Replacements in a minibinder against a DNA-packaging protein

The site on this DNA-packaging protein is mostly helical and chemically mixed. Leucines and small residues form a largely nonpolar surface, with glutamates, lysines and an arginine nearby. A binder has to cover the nonpolar part without crowding it, while leaving the charged groups either paired or in water. The starting design is a helical minibinder of 93 residues.

Target sequence: MLNVNDDLEEIKISMKIDTDDDDVDVKRAFNTAVASMKGAIGRDKPSFYTQNDEINDLLNTAAIMLADHFYKTRSATIESGNVNGTLREYDLGYTSLLLLLKAEYKVFEEGVSDGA

Starting binder sequence: SPPEASEEEDELWEEIVEAFRRFLERHFGSDGEEEIIPAALLRLYRYIRRWLEEDGMSLEEVAERLGISEEQVRDIIELGEEIEEELRRRAAQ

This is the structural model for those sequences.
Amino acid sequence: MLNVNDDLEEIKISMKIDTDDDDVDVKRAFNTAVASMKGAIGRDKPSFYTQNDEINDLLNTAAIMLADHFYKTRSATIESGNVNGTLREYDLGYTSLLLLLKAEYKVFEEGVSDGA
Amino acid sequence: SPPEASEEEDELWEEIVEAFRRFLERHFGSDGEEEIIPAALLRLYRYIRRWLEEDGMSLEEVAERLGISEEQVRDIIELGEEIEEELRRRAAQ
């Protein structure tokens, strides 16, 4: 998976951030997204998150979508701006990927139950 | 006081279902962008079909496994069937 120590610029490009002024907030948003995502998917088989294949691409996409959601809602309020359309779109995309990743995790867990 | 939480959750889920249908129709229309989400939904649908039909799980067991309601599982099945029908339709052209 992408990480904030090695991949911050790639993460920022994916979130369409072109300034260094928010690097602390970007790192916080991404770290929070990864923690939240792992909590929802499952933590008992940590090798699920270190694969270098199609699952890794899905994990990175979901993490970026959730991090972008956290980053954007950190700076917006219902009273100060319109957040409905953009935030709804990220919720829909993330929910789709999360459900697939939960299914993939269950299949992975069954296939590696002896080696965990 | 805020609106009822269950009412807001139902509205969000219906928007998800509609967005998935629109999203998939767009991407099967060959607009040229790679999209992970249509492939993800079809793969999820195939896991659900295997669990119900081959593994003998009940709808309730599938719903618990995914952390969603039985009705939400039925919605995913309907979406997957729509995708497969569209694929068959395009293959017949």

All structures and binding outcomes here come from computational prediction, and none has been measured. Each variant is built on the best design so far, the incumbent, and compared with it.

Variant 1. The predicted effect of A40S on binding, judged against the incumbent, is a reduction. A40, in the binder's second helix, rests against target L100, and serine keeps that contact while adding a hydroxyl. A polar group beside a leucine may cost something to desolvate in this setting, but the contacts do not explain the loss. The starting design remains the incumbent.

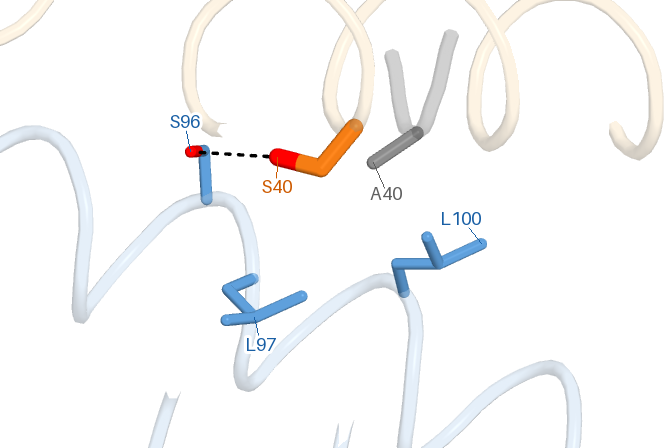
A40S beside target S96, L97 and L100, with the old side chain gray, the new one orange and the target's residues blue. Dashes in these pictures mark polar contacts in a single prediction; the text counts only contacts that most of the models share.

Variant 2. The A19W variant is predicted to be a worse binder than the incumbent. Alanine in the first helix only grazes target L92, whereas tryptophan lies against it. The added nonpolar contact looks favorable, so the contacts alone do not account for the result. A19 stays.

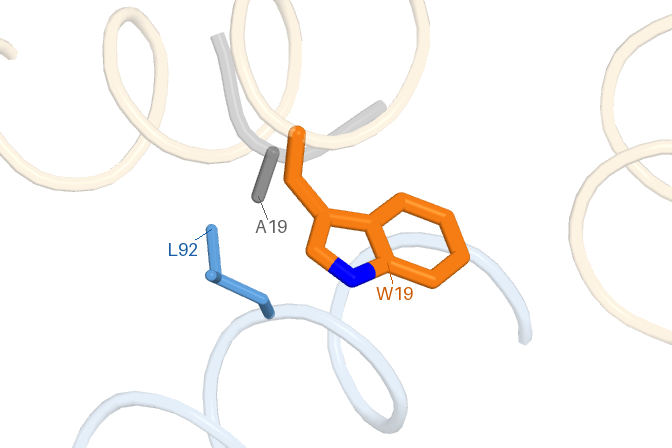
A19W with target L92.

Variant 3. With R65Y included, the binder is expected to underperform the incumbent. R65, in the third helix, lies along target K106 and forms a salt bridge with target E110. Tyrosine stays against K106 and hydrogen-bonds to its backbone, but has no positive charge to offer E110. The new bond apparently does not make up for the lost ion pair, and R65 is retained.

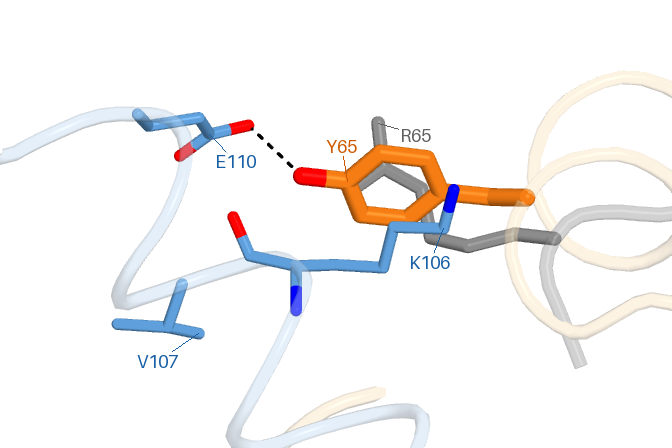
R65Y with target K106, V107 and E110.

Variant 4. Note on I37R: it weakens predicted affinity for the target. I37, in the second helix, sits over target G93, where the absence of a side chain lets a nonpolar group come close to the helix backbone. Arginine gives up this contact and only brushes target M65. A long, charged side chain seems a poor substitute for the compact isoleucine, which is kept.

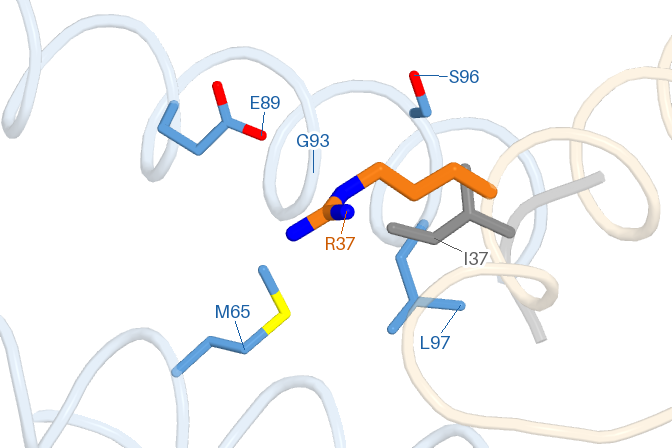
I37R with target M65, E89, G93, S96 and L97.

Variant 5. Benchmarked against the incumbent, the L44W variant ranks far lower for predicted binding. L44, in the second helix, nestles against target L99 and L100 in the middle of the interface. With tryptophan, the prediction yields no reliable bound arrangement, so there are no new contacts to interpret. The indole is plausibly too large for the space, and the replacement is dropped.

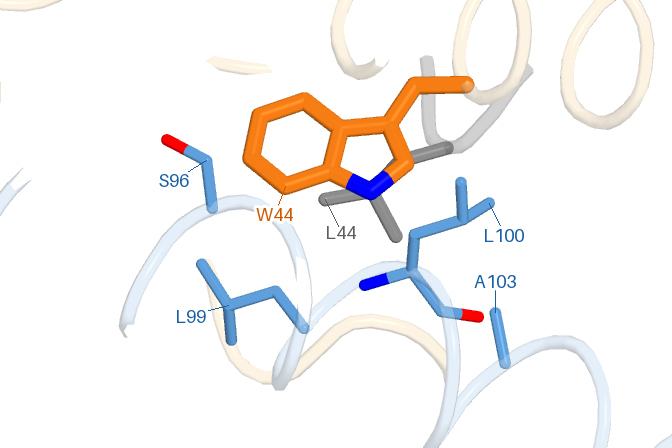
L44W with target S96, L99, L100 and A103.

Variant 6. The computed effect of I76V on binding is about neutral. I76, in the fourth helix, has only a glancing contact with target L99, and the shorter valine makes no consistent contact with the target. That marginal touch evidently contributes little. With no gain, the incumbent keeps I76.

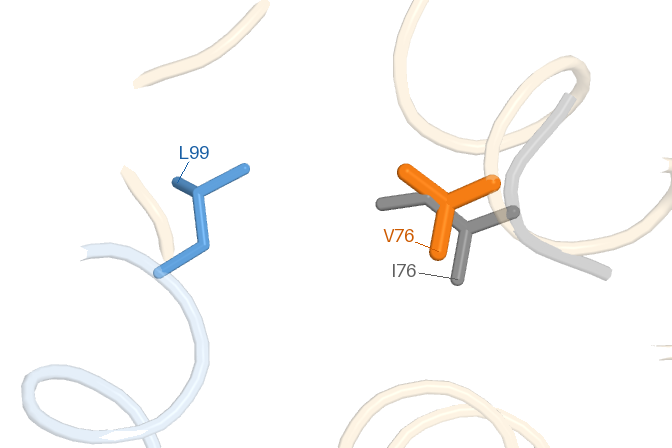
I76V with target L99.

Variant 7. Against this target, the A40G variant is modelled as a worse binder than the incumbent. Removing the methyl group leaves position 40 hardly in reach of target L100. Elsewhere, binder Y47 loses its contact with L100, and binder E15 loses its salt bridge to target R88. Glycine offers less surface and favors helix formation less than alanine, either of which could loosen the fit. It is not carried forward.

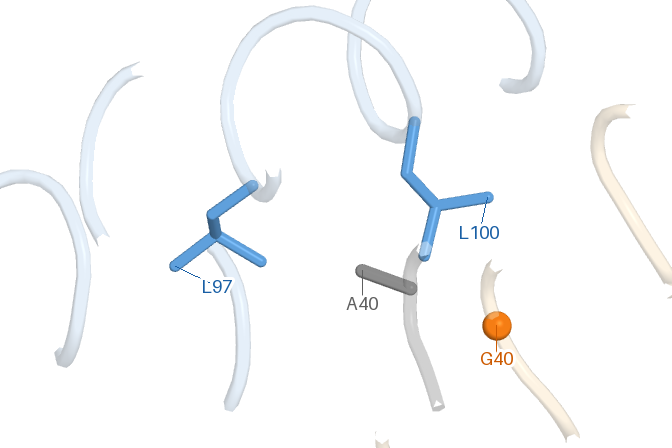
A40G with target L97 and L100.

Variant 8. As long as R43Y is present, the binder is predicted to trail the incumbent. R43, in the second helix, lays its aliphatic stem against target L100 and forms salt bridges with target E54 and E104. Tyrosine preserves the leucine contact but loses the salt bridges, and the binder shifts on the target. This suggests that the position needs charge as well as nonpolar surface. R43 stays.

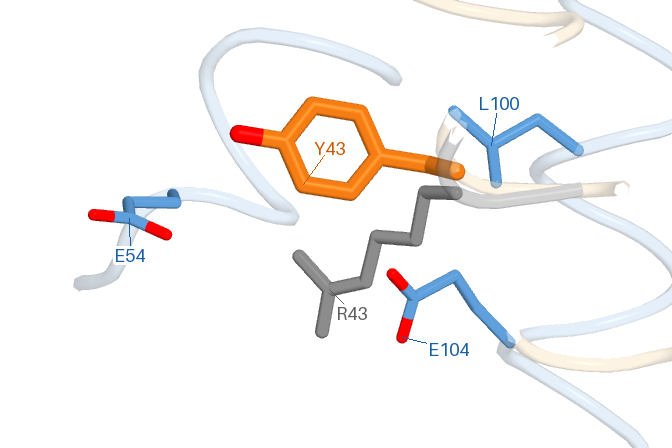
R43Y with target E54, L100 and E104.

Variant 9. Note on L66W: it greatly weakens predicted affinity. L66, in the third helix, touches target A103 and makes a backbone hydrogen bond with target K102. The tryptophan variant cannot be placed on the target with confidence. A bulky ring may prevent the close approach that the hydrogen bond requires, though there is no dependable structure to confirm it. Leucine is retained.

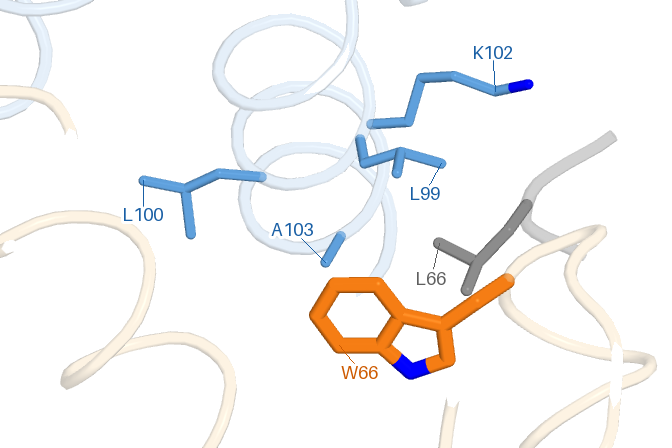
L66W with target L99, L100, K102 and A103.

Variant 10. Compared with the incumbent, the R43H variant ranks lower for computed binding. Like tyrosine, histidine keeps the contact with target L100 and gives up the salt bridges to target E54 and E104. It is shorter than arginine and mostly uncharged at neutral pH. Both replacements point to the value of a long cation beside these glutamates, and the incumbent is unchanged.

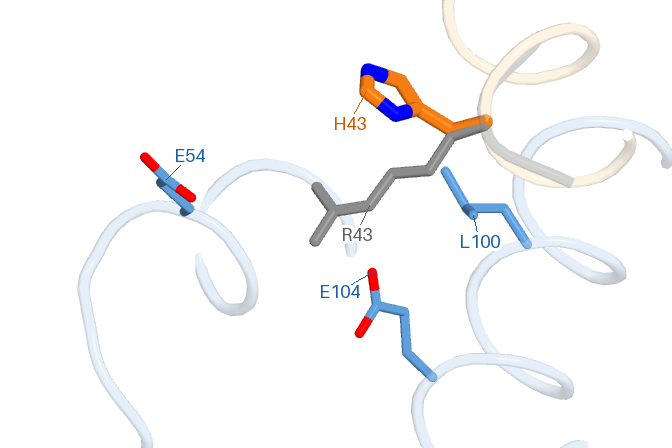
R43H with target E54, L100 and E104.

Variant 11. The modelled effect of W13Q, judged against the incumbent, is a reduction in binding. W13, in the first helix, only skims target T95 and L99. Glutamine holds no lasting contact with the target, the binder moves, and the salt bridge from binder E15 to target R88 disappears. The tryptophan may help position its helix more than its light contacts suggest. It is kept.

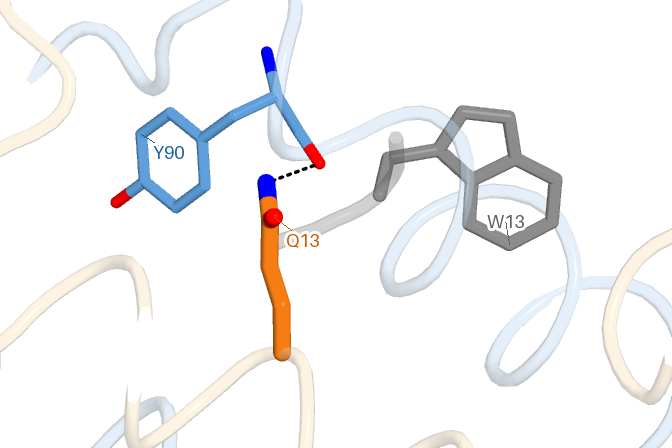
W13Q with target Y90, the old binder being laid onto the new pose.

Variant 12. The F20W variant is predicted to be a better binder than the incumbent. F20, in the first helix, leans on target S96. Tryptophan spreads across target L92, T95 and S96, and hydrogen-bonds to S96 and to the backbone of L92. The indole adds both surface and an NH donor, which probably suits a patch that mixes nonpolar groups with accessible oxygens. F20W is adopted, and this variant becomes the incumbent.

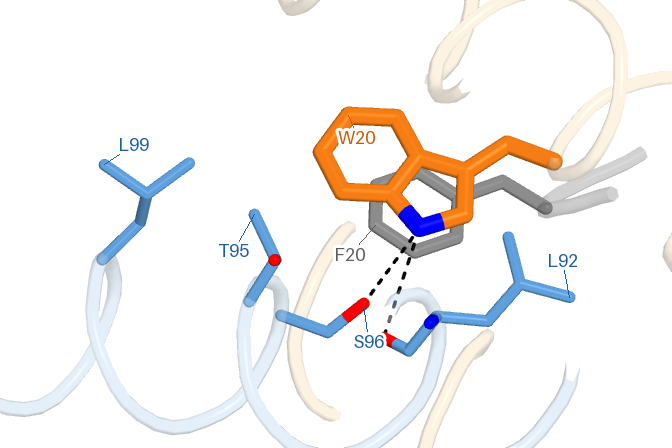
F20W with target L92, T95, S96 and L99.

Variant 13. With Y47K included, the binder is expected to fall far behind the new incumbent. Y47, in the second helix, covers target L100, A103, E104 and V107 and hydrogen-bonds to E104. Lysine still touches E104 and V107, but loses the rest and forms no salt bridge despite its charge. Binder I36 picks up target L58, while binder I37 loses target L92. The broad ring and its hydroxyl appear to serve this surface much better than a flexible cation, so Y47 stays.

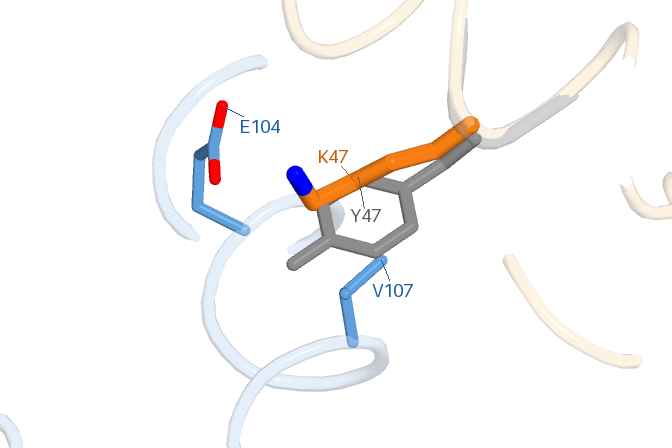
Y47K with target E104 and V107, the old binder being laid onto the new pose.

Variant 14. Note on L44M: it sharply weakens predicted affinity. In the incumbent, L44 meets target L99, and methionine does the same, although binder I37 loses its contact with target L92. So small a change in contacts hardly explains so large a drop. Taken with L44W, the result suggests that this position depends on leucine's branched shape and that being nonpolar is not enough. L44 is retained.

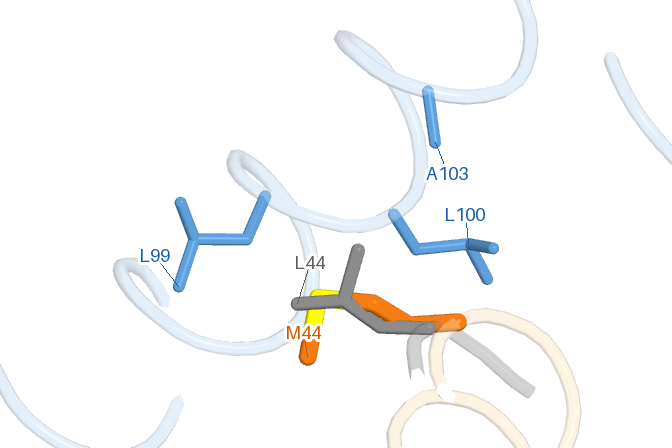
L44M with target L99, L100 and A103.

Variant 15. Set against the incumbent, the I68L variant ranks lower for predicted binding. I68, in a binder loop, sits at the edge of contact with target L99. Leucine engages L99 more fully, but the binder's placement changes. The closer local contact may come at the expense of the fit elsewhere, and the replacement is dropped.

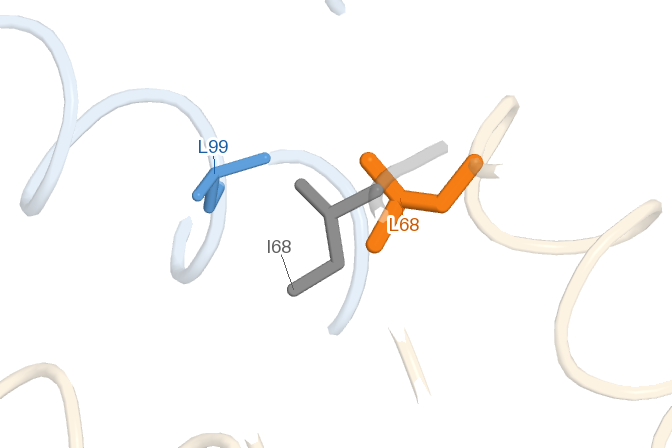
I68L with target L99.

Variant 16. The effect of A19V on computed binding is a reduction relative to the incumbent. With W20 in place, binder A19 already rests on target L92, and valine does likewise. Binder I36 gains a contact with target T61, while binder I37 loses L92. Both valine and tryptophan have fared worse than alanine here, which suggests that extra bulk disturbs the arrangement around L92. A19 stays.

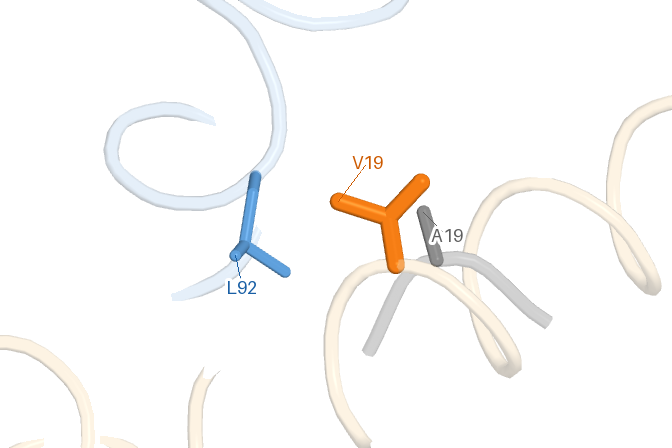
A19V with target L92.

Variant 17. The A40S variant, this time built on the W20 design, is predicted to be a better binder than the incumbent. Alanine now touches target S96 as well as L100, and serine keeps these contacts with no new hydrogen bond evident. The same replacement lowered predicted binding in variant 1, and the backgrounds differ only by F20W. Perhaps W20 seats position 40 nearer the polar S96, where a hydroxyl is more welcome, but the contacts do not settle the cause. A40S is carried forward in the new incumbent.

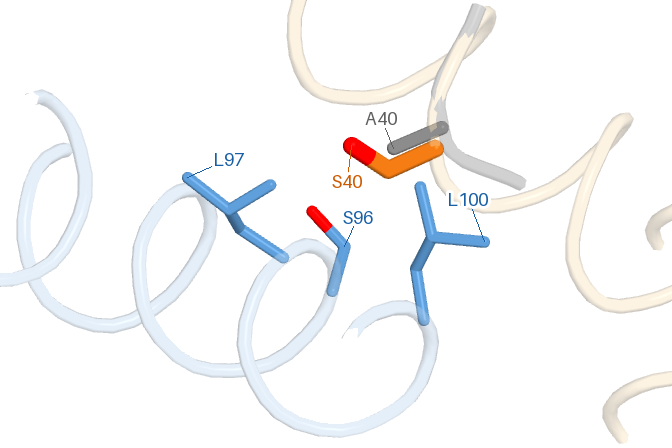
A40S with target S96, L97 and L100.

Variant 18. As long as L41E is included, the binder is expected to underperform the incumbent by a wide margin. L41, in the second helix, lies against target S96. Glutamate hydrogen-bonds to that serine instead, but the binder shifts and its I37 loses contact with target L92 and G93. The hydrogen bond probably cannot repay the cost of placing a carboxylate in largely nonpolar surroundings. L41 is kept.

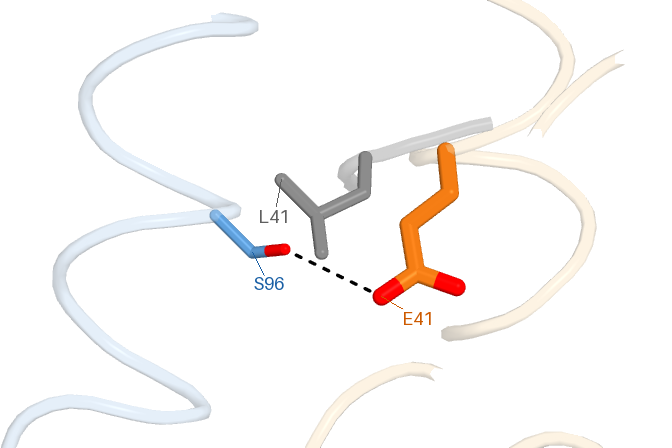
L41E with target S96.

The best design overall is variant 17, which carries F20W/A40S. It ranks far above the starting design for predicted binding, and its interface is modelled with confidence. In this complex, binder W20 retains its hydrogen bond to the backbone of target L92, while its bond to S96 and the starting salt bridge from binder E15 to target R88 are not evident.

Final binder sequence: SPPEASEEEDELWEEIVEAWRRFLERHFGSDGEEEIIPASLLRLYRYIRRWLEEDGMSLEEVAERLGISEEQVRDIIELGEEIEEELRRRAAQ

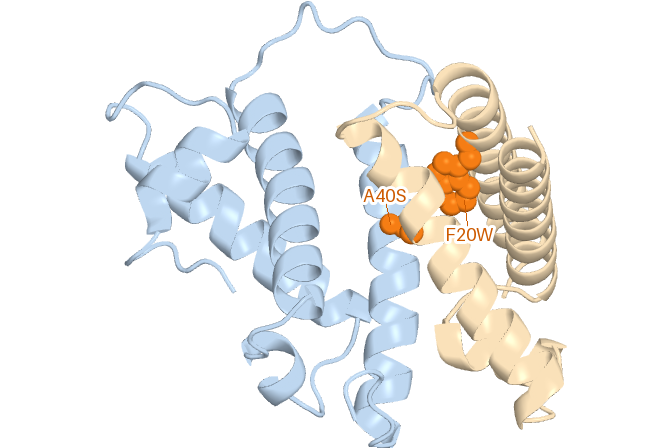
The whole final complex, with the target pale blue, the binder pale orange and the side chains that differ from the start shown as orange spheres.

For this target, the predictions favor closely fitted, mostly nonpolar cover from L92 to V107, with positive charges reaching the nearby glutamates. On the binder, that means a tryptophan at 20 to span target L92, T95 and S96 and donate a hydrogen bond, and a tyrosine at 47 to cover target L100 through V107 and bond to E104. Aliphatic side chains complete the center: I37 over target G93, L41 against S96, L44 against L99 and L66 beside K102 and A103. Arginine is preferred at binder position 43, for target E54 and E104, and at 65, for target E110.

Binder W13 is worth keeping near target L99, as is the small alanine at 19 and the isoleucine at 68, while 76 tolerates valine. At 40, serine is favored with W20 and alanine with F20, so a replacement needs judging in its own background. The predictions disfavor tryptophan at 44 or 66, methionine at 44, glycine at 40, charged residues at 37, 41 or 47, and neutral rings in place of the arginines. An added contact or hydrogen bond is no assurance of better predicted binding, particularly when it displaces a salt bridge or moves the binder.